# Mutations in a minibinder against a Bacteroidales pseudouridylate synthase

Target, pseudouridylate synthase from Bacteroidales (possibly one domain of it): MIRPFDILELLPQRPPFVMVDRLIYYDPVVARSEFTIRPDNIFCTGDGRVEEAALVEIIAQTCAARMGYREKTEPSRDGMVKIGFIGMIRPLHILRAPRIGEMLTTTVEVKEDIFSTTLVETFVEASGETIATCSMKIFLTDRVPTTA

Starting design, a 93-residue minibinder: GMEIEKSGDEIRVRLDLPPYNVVIVQKGLKLKLRIRKGDEKVTPEDVTEALIRAMREVGKFVKQQDEPILEAWEALYNLTSPVIEELVKMANN

Here is the predicted structure of the unmutated complex.
Amino acid sequence: MIRPFDILELLPQRPPFVMVDRLIYYDPVVARSEFTIRPDNIFCTGDGRVEEAALVEIIAQTCAARMGYREKTEPSRDGMVKIGFIGMIRPLHILRAPRIGEMLTTTVEVKEDIFSTTLVETFVEASGETIATCSMKIFLTDRVPTTA
Amino acid sequence: GMEIEKSGDEIRVRLDLPPYNVVIVQKGLKLKLRIRKGDEKVTPEDVTEALIRAMREVGKFVKQQDEPILEAWEALYNLTSPVIEELVKMANN
């Protein structure tokens, strides 16, 4: 059972950069999000298409939301908010761009979580098919907590 | 135009996105952002628009998985993690 946090409590990004609507699943190894592409999304072009880079951003923000959820449910012992930096995005495979109106689910699976580094494998699904996969390495660093 | 320069652990991304000129430098976990709009001071709205356009410009090439392009994308993502107020300070300083 996942606690229904507002996504802005889980993400450092703010509109118009928010690319996750909610987390729908979380355990220590797996997190999953939902996001629906709306016509005013920053990756929508004027001709009604969606740029493929949206998928990379959605994946990255799902990783960030996972970290935010963990911070909310398993606070760090030092009380500091951790911020994740992406330092590797590969391999990246984009099978197709998402479409306006599609609901995407993004799954993040932790493969290694050692020291200040988390290695994840991810995939994005739309309409029951995988449309992108990638691996990411995320580096955690400390920041002074900011109150939302 | 887009120019990407890598030197050691530093990546520098320069983007000409009229009316904006955007420079991003990432060295390790340190980020710097400069946005010029002619001689004008940039506003939060300018920073938002310049970053959107930068993400879209670099994003056109991420599927190719060229290392400098992926590193530019990583730098841009890392810039969307700070709150917009911090980004405005970076852009104007």

The target site combined a largely nonpolar loop patch (P12, P16, F17, I42, F43), a helical face (E52 to A60) and a stretch of strand and loop with accessible backbone (I83 to I94). Binder helices 1 and 2 made most of the contacts. Every structure and binding outcome here came from prediction, not measurement. Each mutant was built on the current lead, initially the starting design, and its mutations were carried forward only where stated.

(1) The first mutant combined L51→D in helix 1 with W73→M and E74→S in helix 2. L51 had touched target F17, W73 target V56, E57 and I89, and E74 had hydrogen-bonded to the backbone of target M88 and I89. The model indicated greatly impaired binding. The binder shifted, M73 and S74 only grazed the target, and D51 lay against target F17. Lost backbone bonds and a charge beside an aromatic ring were both plausible costs.

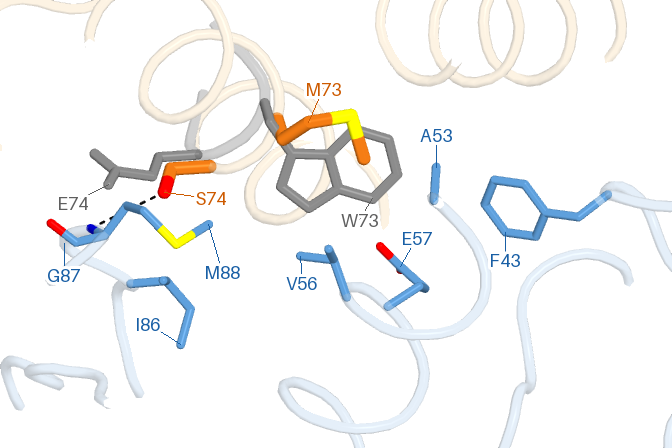
E74→S and W73→M near target V56, E57, I86 and M88, with old side chains gray, new ones orange and target residues blue. The close-ups each come from a single predicted structure, whose polar contacts are dashed; the discussion ignores those that don't recur across predictions.

(2) M55→Y in helix 1 accompanied W73→M and T80→N in helix 2. M55 had contacted target F17, I42, F43 and E57, W73 mainly the helical face, and T80 target Q13 and F17. The set was predicted to be about neutral for binding. Y55 hydrogen-bonded to target E57, M73 met target A53 and V56, and N80 retained only target F17. Tryptophan therefore seemed dispensable at 73, although gains may have masked losses.

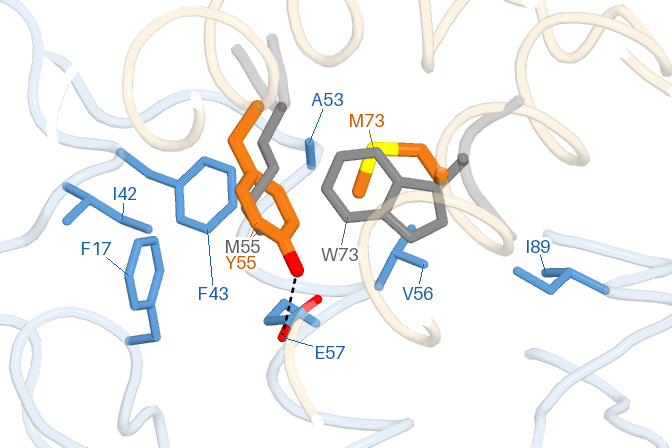
M55→Y and W73→M with target F17, F43, A53, V56 and E57.

(3) S81→Q lengthened a helix 2 residue that rested on target P12. The mutation strengthened predicted binding and was carried forward. Q81 kept that contact and hydrogen-bonded to the backbone of target G84, while binder Y77 lost its bond to target A60. The longer reach of a neutral amide probably helped in this design.

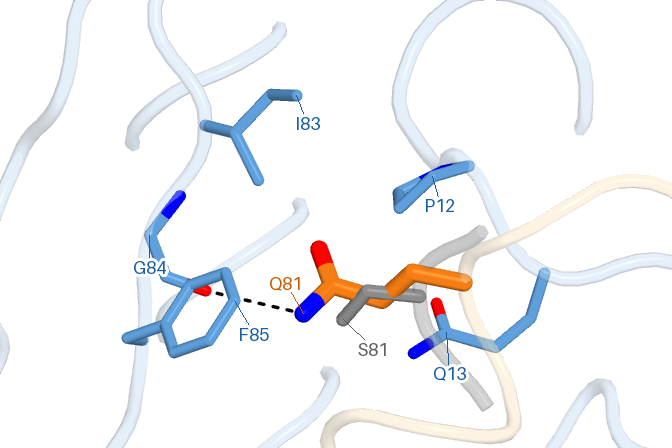
S81→Q with target P12, Q13 and G84.

(4) T48→F and I52→W in helix 1 were combined with E74→Q. T48 had touched target P16 and F17, I52 target F17 and I42, and E74 the target stretch from I86 to I89. Predicted affinity came out far behind the current lead. Both aromatics stayed on the loop patch and Q74 bonded to the backbone of target I89, but binder L51 and M55 lost target F17 and F43, respectively. The rings may have crowded out their neighbours, though the lost charge could also have mattered.

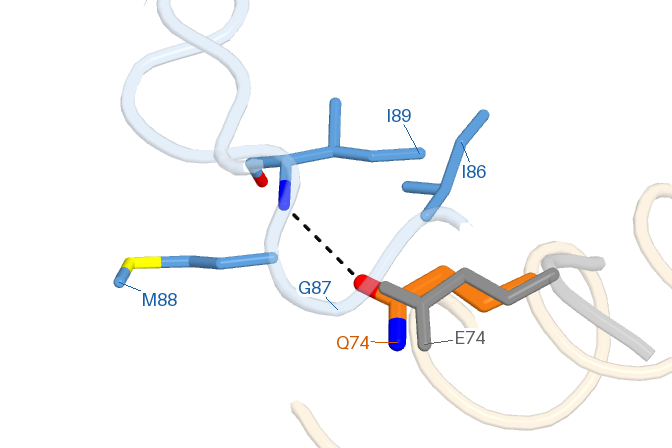
E74→Q with target I86, G87, M88 and I89.

(5) T80→P replaced a residue that hydrogen-bonded to target Q13 and leaned on target F17. The model expected binding to fall. P80 made no lasting contact, and binder Y77 also lost a bond to target Q13. Since mutant 2 had tolerated losing the threonine's hydrogen bond, distortion of helix 2 or lost packing seemed the likelier cause.

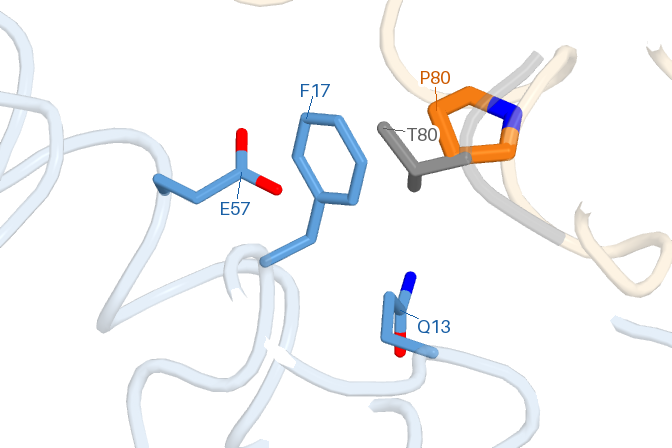
T80→P with target Q13, F17 and E57.

(6) Q26→R altered a strand 3 residue lying against target F85. It produced looser modelled binding. R26 found no stable partner, and contacts from binder L31 to target F85, binder M55 to target F43 and binder E74 to target I89 disappeared. In this background, the long, charged side chain may have unsettled the fit.

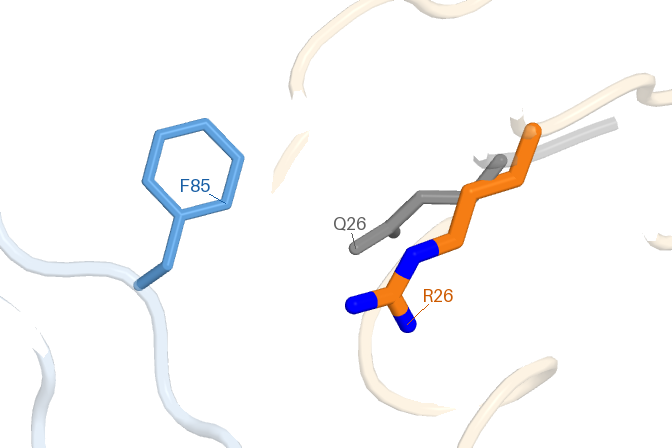
Q26→R with target F85.

(7) Q81→R exchanged the glutamine that touched target P12 and bonded to target G84. The prediction was impaired binding. R81 preserved both interactions and added target I83, so the contacts did not explain the result.

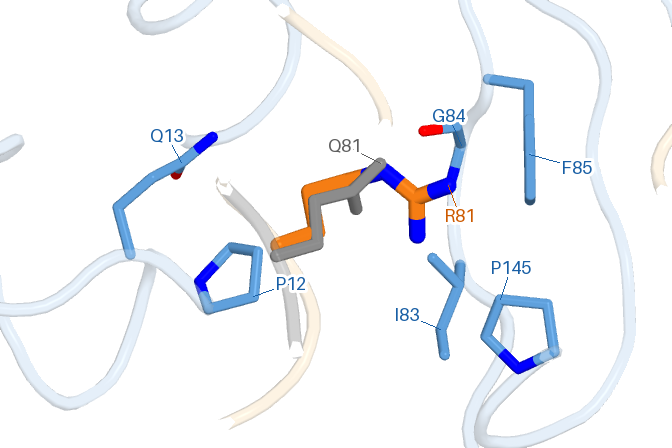
Q81→R with target P12, I83 and G84.

(8) N78→V changed a helix 2 residue adjoining target F85. It was predicted to be strongly detrimental to binding. V78 touched target F85 and P145, while binder L31 lost target F85 and binder E74 lost target I89. A branched, nonpolar side chain probably seated the helix less well against the target strand than the small amide had.

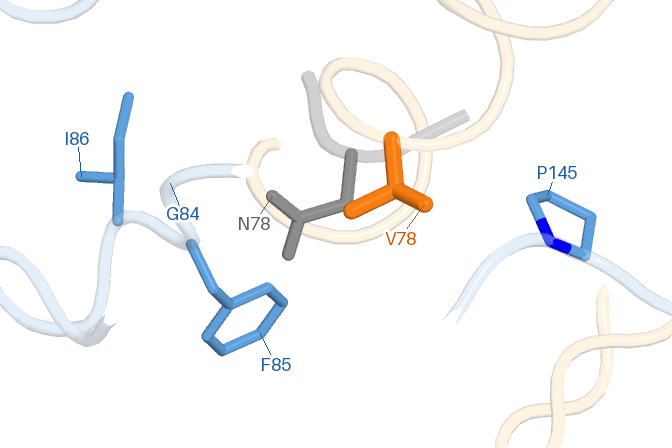
N78→V with target F85, I86 and P145.

(9) I52→D and K63→I in helix 1 were joined by E67→Y in helix 2. I52 had contacted target F17 and I42, K63 had formed a salt bridge with target E52, and E67 had brushed target R90. The mutations greatly weakened predicted binding. The binder could not be placed reliably, leaving the new contacts unknown. A charge at the nonpolar patch and removal of the salt bridge were possible causes.

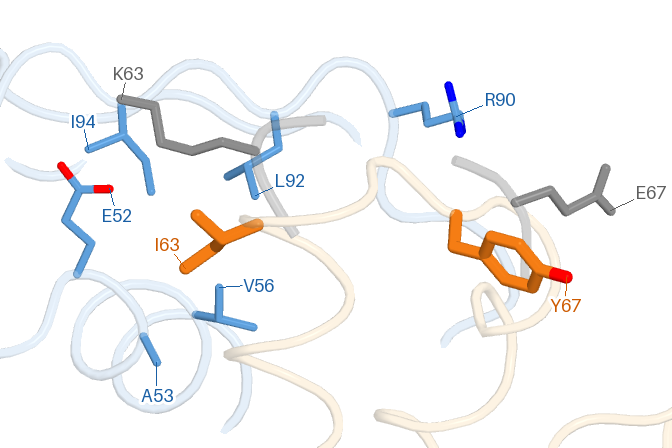
K63→I and E67→Y with target E52, R90 and I94.

(10) W73→F and Y77→M in helix 2 came with P82→L in the following loop. W73 had touched target V56 and E57, Y77 target Q13, E57, A60 and I86, and P82 nothing consistently. Computed affinity came out ahead, and all three mutations entered the current lead. F73 met target F43, A53 and V56, M77 met target V56, E57 and A60, and L82 skimmed target I83 and R143. Smaller hydrophobic groups may have fitted the helical face better, but no mutation was tested alone.

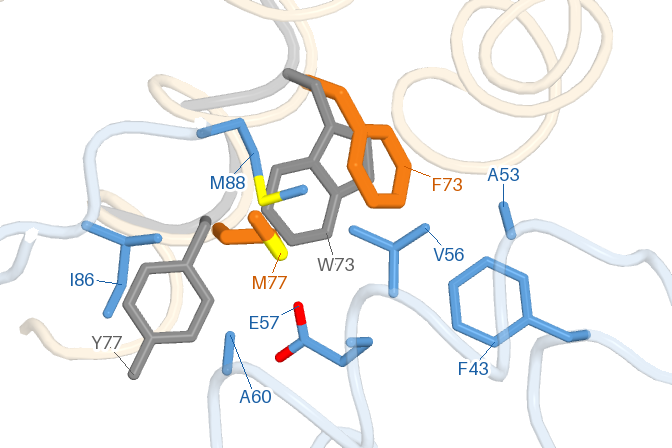
Y77→M and W73→F with target F43, A53, V56, E57 and A60.

(11) V62→I enlarged a helix 1 residue facing target A53. Binding was expected to hold. I62 touched the same alanine, suggesting that the extra methyl group found little new surface.

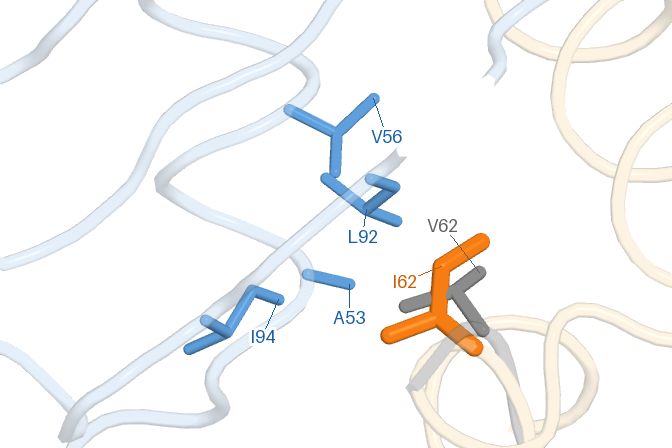
V62→I with target A53, V56, L92 and I94.

(12) The loop mutation L29→V was combined with V62→F and Q81→I. L29 had contacted target F85 and F139, V62 target A53, and Q81 target P12, I83 and G84. Together they gave looser predicted binding. F62 added target V56, L92 and I94, but V29 lost target F139, I81 lost the backbone bond, and binder K63 left target I94. The added packing apparently failed to offset these losses.

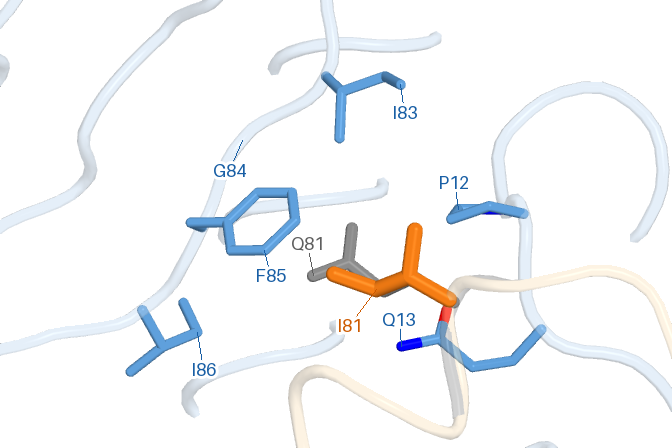
Q81→I with target P12, I83 and G84.

(13) Q26→R was paired with M77→Q and the loop mutation Q65→G. Q26 had grazed target F85, M77 had covered the helical face, and Q65 had hydrogen-bonded to target R90 and L92. The model reported essentially unaltered binding. G65 lost its contacts, while R26 bonded to the backbone of target G87, and Q77 to target V56 and E57. New bonds may have balanced old ones, and the contrast with mutant 6 suggested that the effect of R26 depended on its surroundings.

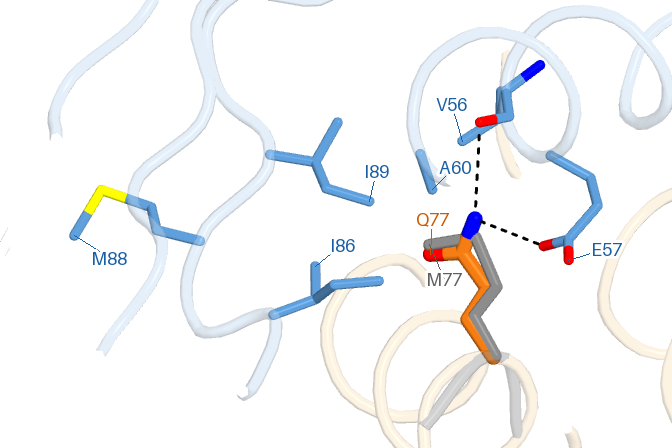
M77→Q with target V56, E57, A60 and I86.

(14) Q81→S restored the starting residue where glutamine touched target P12 and I83 and bonded to target G84. The reversion was predicted to be roughly neutral. S81 contacted target P12 and Q13, and binder E74 gained a backbone bond to target I89. The advantage of glutamine thus seemed to depend on the rest of the design.

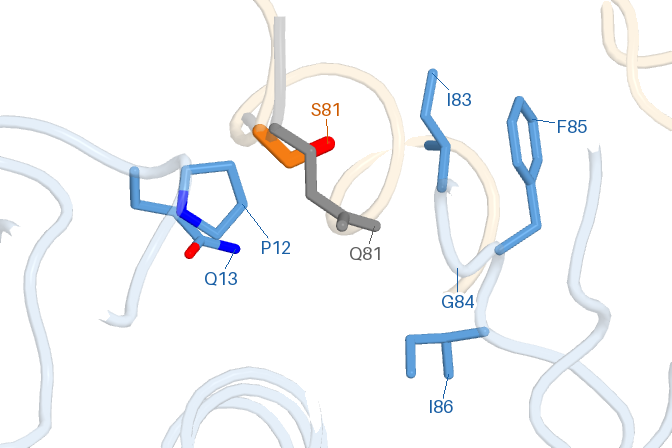
Q81→S with target P12, Q13, I83 and G84.

(15) Q65→D, Q81→M and L82→Y were made together. Q65 had engaged target R90 and L92, Q81 target P12, I83 and G84, and L82 had lightly touched target I83 and R143. They left modelled binding about unchanged. D65 disengaged, M81 lay against target P12 and G84 without a hydrogen bond, and Y82 reached target F85. New packing may have compensated for the lost polar contacts.

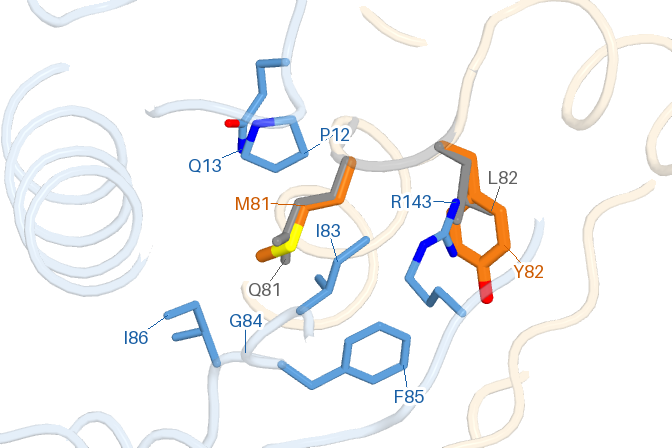
Q81→M and L82→Y with target P12, G84, F85 and R143.

(16) I52→V shortened a side chain resting on target F17 and I42. Predicted affinity came out about even. V52 kept both contacts, so a smaller aliphatic group appeared sufficient. Binder R56 lost its salt bridge to target E51, while binder E67 gained one to target R90.

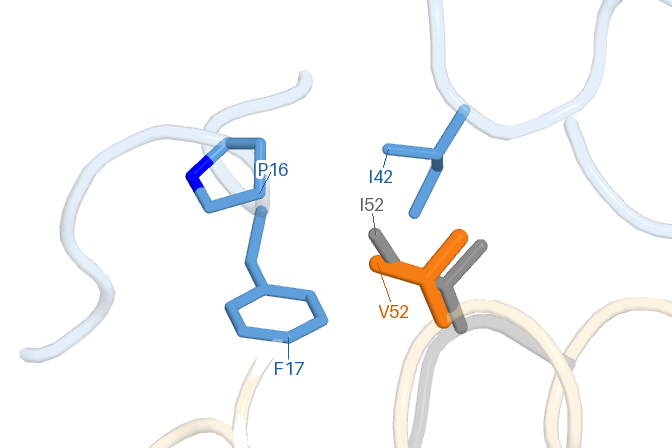
I52→V with target P16, F17 and I42.

(17) T48→F and R56→N in helix 1 accompanied N78→L. T48 had touched target P16 and F17, R56 had paired with target E51, and N78 had bonded to the backbone of target I86. The model expected binding to fall sharply. The binder moved, and its residues 48, 51 and 52 all left target F17. N56 bonded to the backbone of target I42, and L78 met target F85 and P145 with no hydrogen bond. Mutants 4 and 8 suggested bulk at 48 and loss of the amide at 78 as contributors.

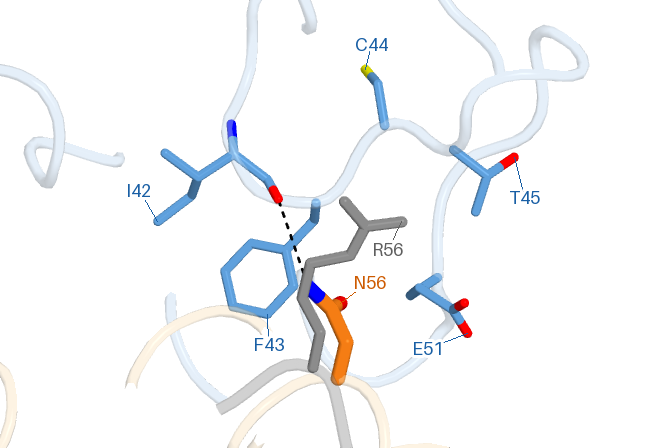
R56→N with target I42, F43 and E51.

(18) F73→K, E74→M and T80→I all lay in helix 2. F73 had contacted target F43, A53 and V56, E74 had bonded to the backbone of target M88, and T80 had touched target F17. The combination produced looser computed binding. K73 had no persistent contact, M74 lay along the strand without hydrogen bonding, and I80 kept target F17. Lost hydrophobic packing at 73 and the missing bond at 74 were likely reasons.

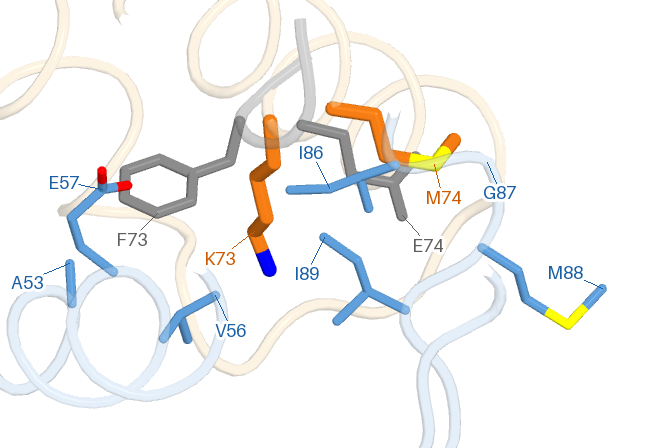
E74→M and F73→K with target A53, V56, G87 and M88.

The best design overall was mutant 10, which carried S81→Q, W73→F, Y77→M and P82→L. It was predicted to bind far better than the start, with a confidently modelled interface.

Final sequence: GMEIEKSGDEIRVRLDLPPYNVVIVQKGLKLKLRIRKGDEKVTPEDVTEALIRAMREVGKFVKQQDEPILEAFEALMNLTQLVIEELVKMANN

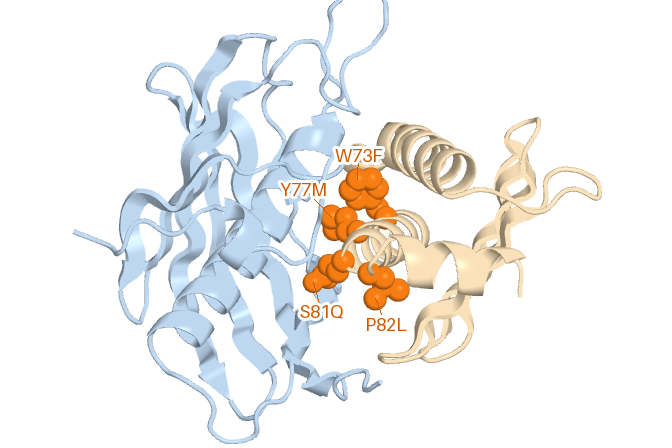
The whole final complex, with the target pale blue, the binder pale orange and side chains that differ from the start as orange spheres.

The predictions favored moderately sized, uncharged side chains over the target's F17 patch, supplied by binder T48, L51, I52, M55 and T80, with valine acceptable at 52. Around target A53 and V56, they favored hydrophobic V62, F73 and M77, although the last two were introduced together and alternatives were tolerated in some combinations. Along the target strand, they favored polar side chains able to bond to exposed backbone, chiefly binder N78 and probably E74, with L29 and L31 covering target F85. Glutamine at binder position 81 helped in one background and matched serine in another. Binder R56, K63 and E86 supplied salt bridges to target E51, E52 and R143, whereas the contacts of binder Q65 appeared replaceable.

As single mutations in the binder, the predictions disfavored valine at 78 most strongly, and also proline at 80, arginine at 81 and arginine at 26. Less certainly, because the evidence came from combined mutations, they disfavored large aromatics at 48 and 52, aspartate at 51 or 52, lysine at 73, leucine at 78 and replacement of E74.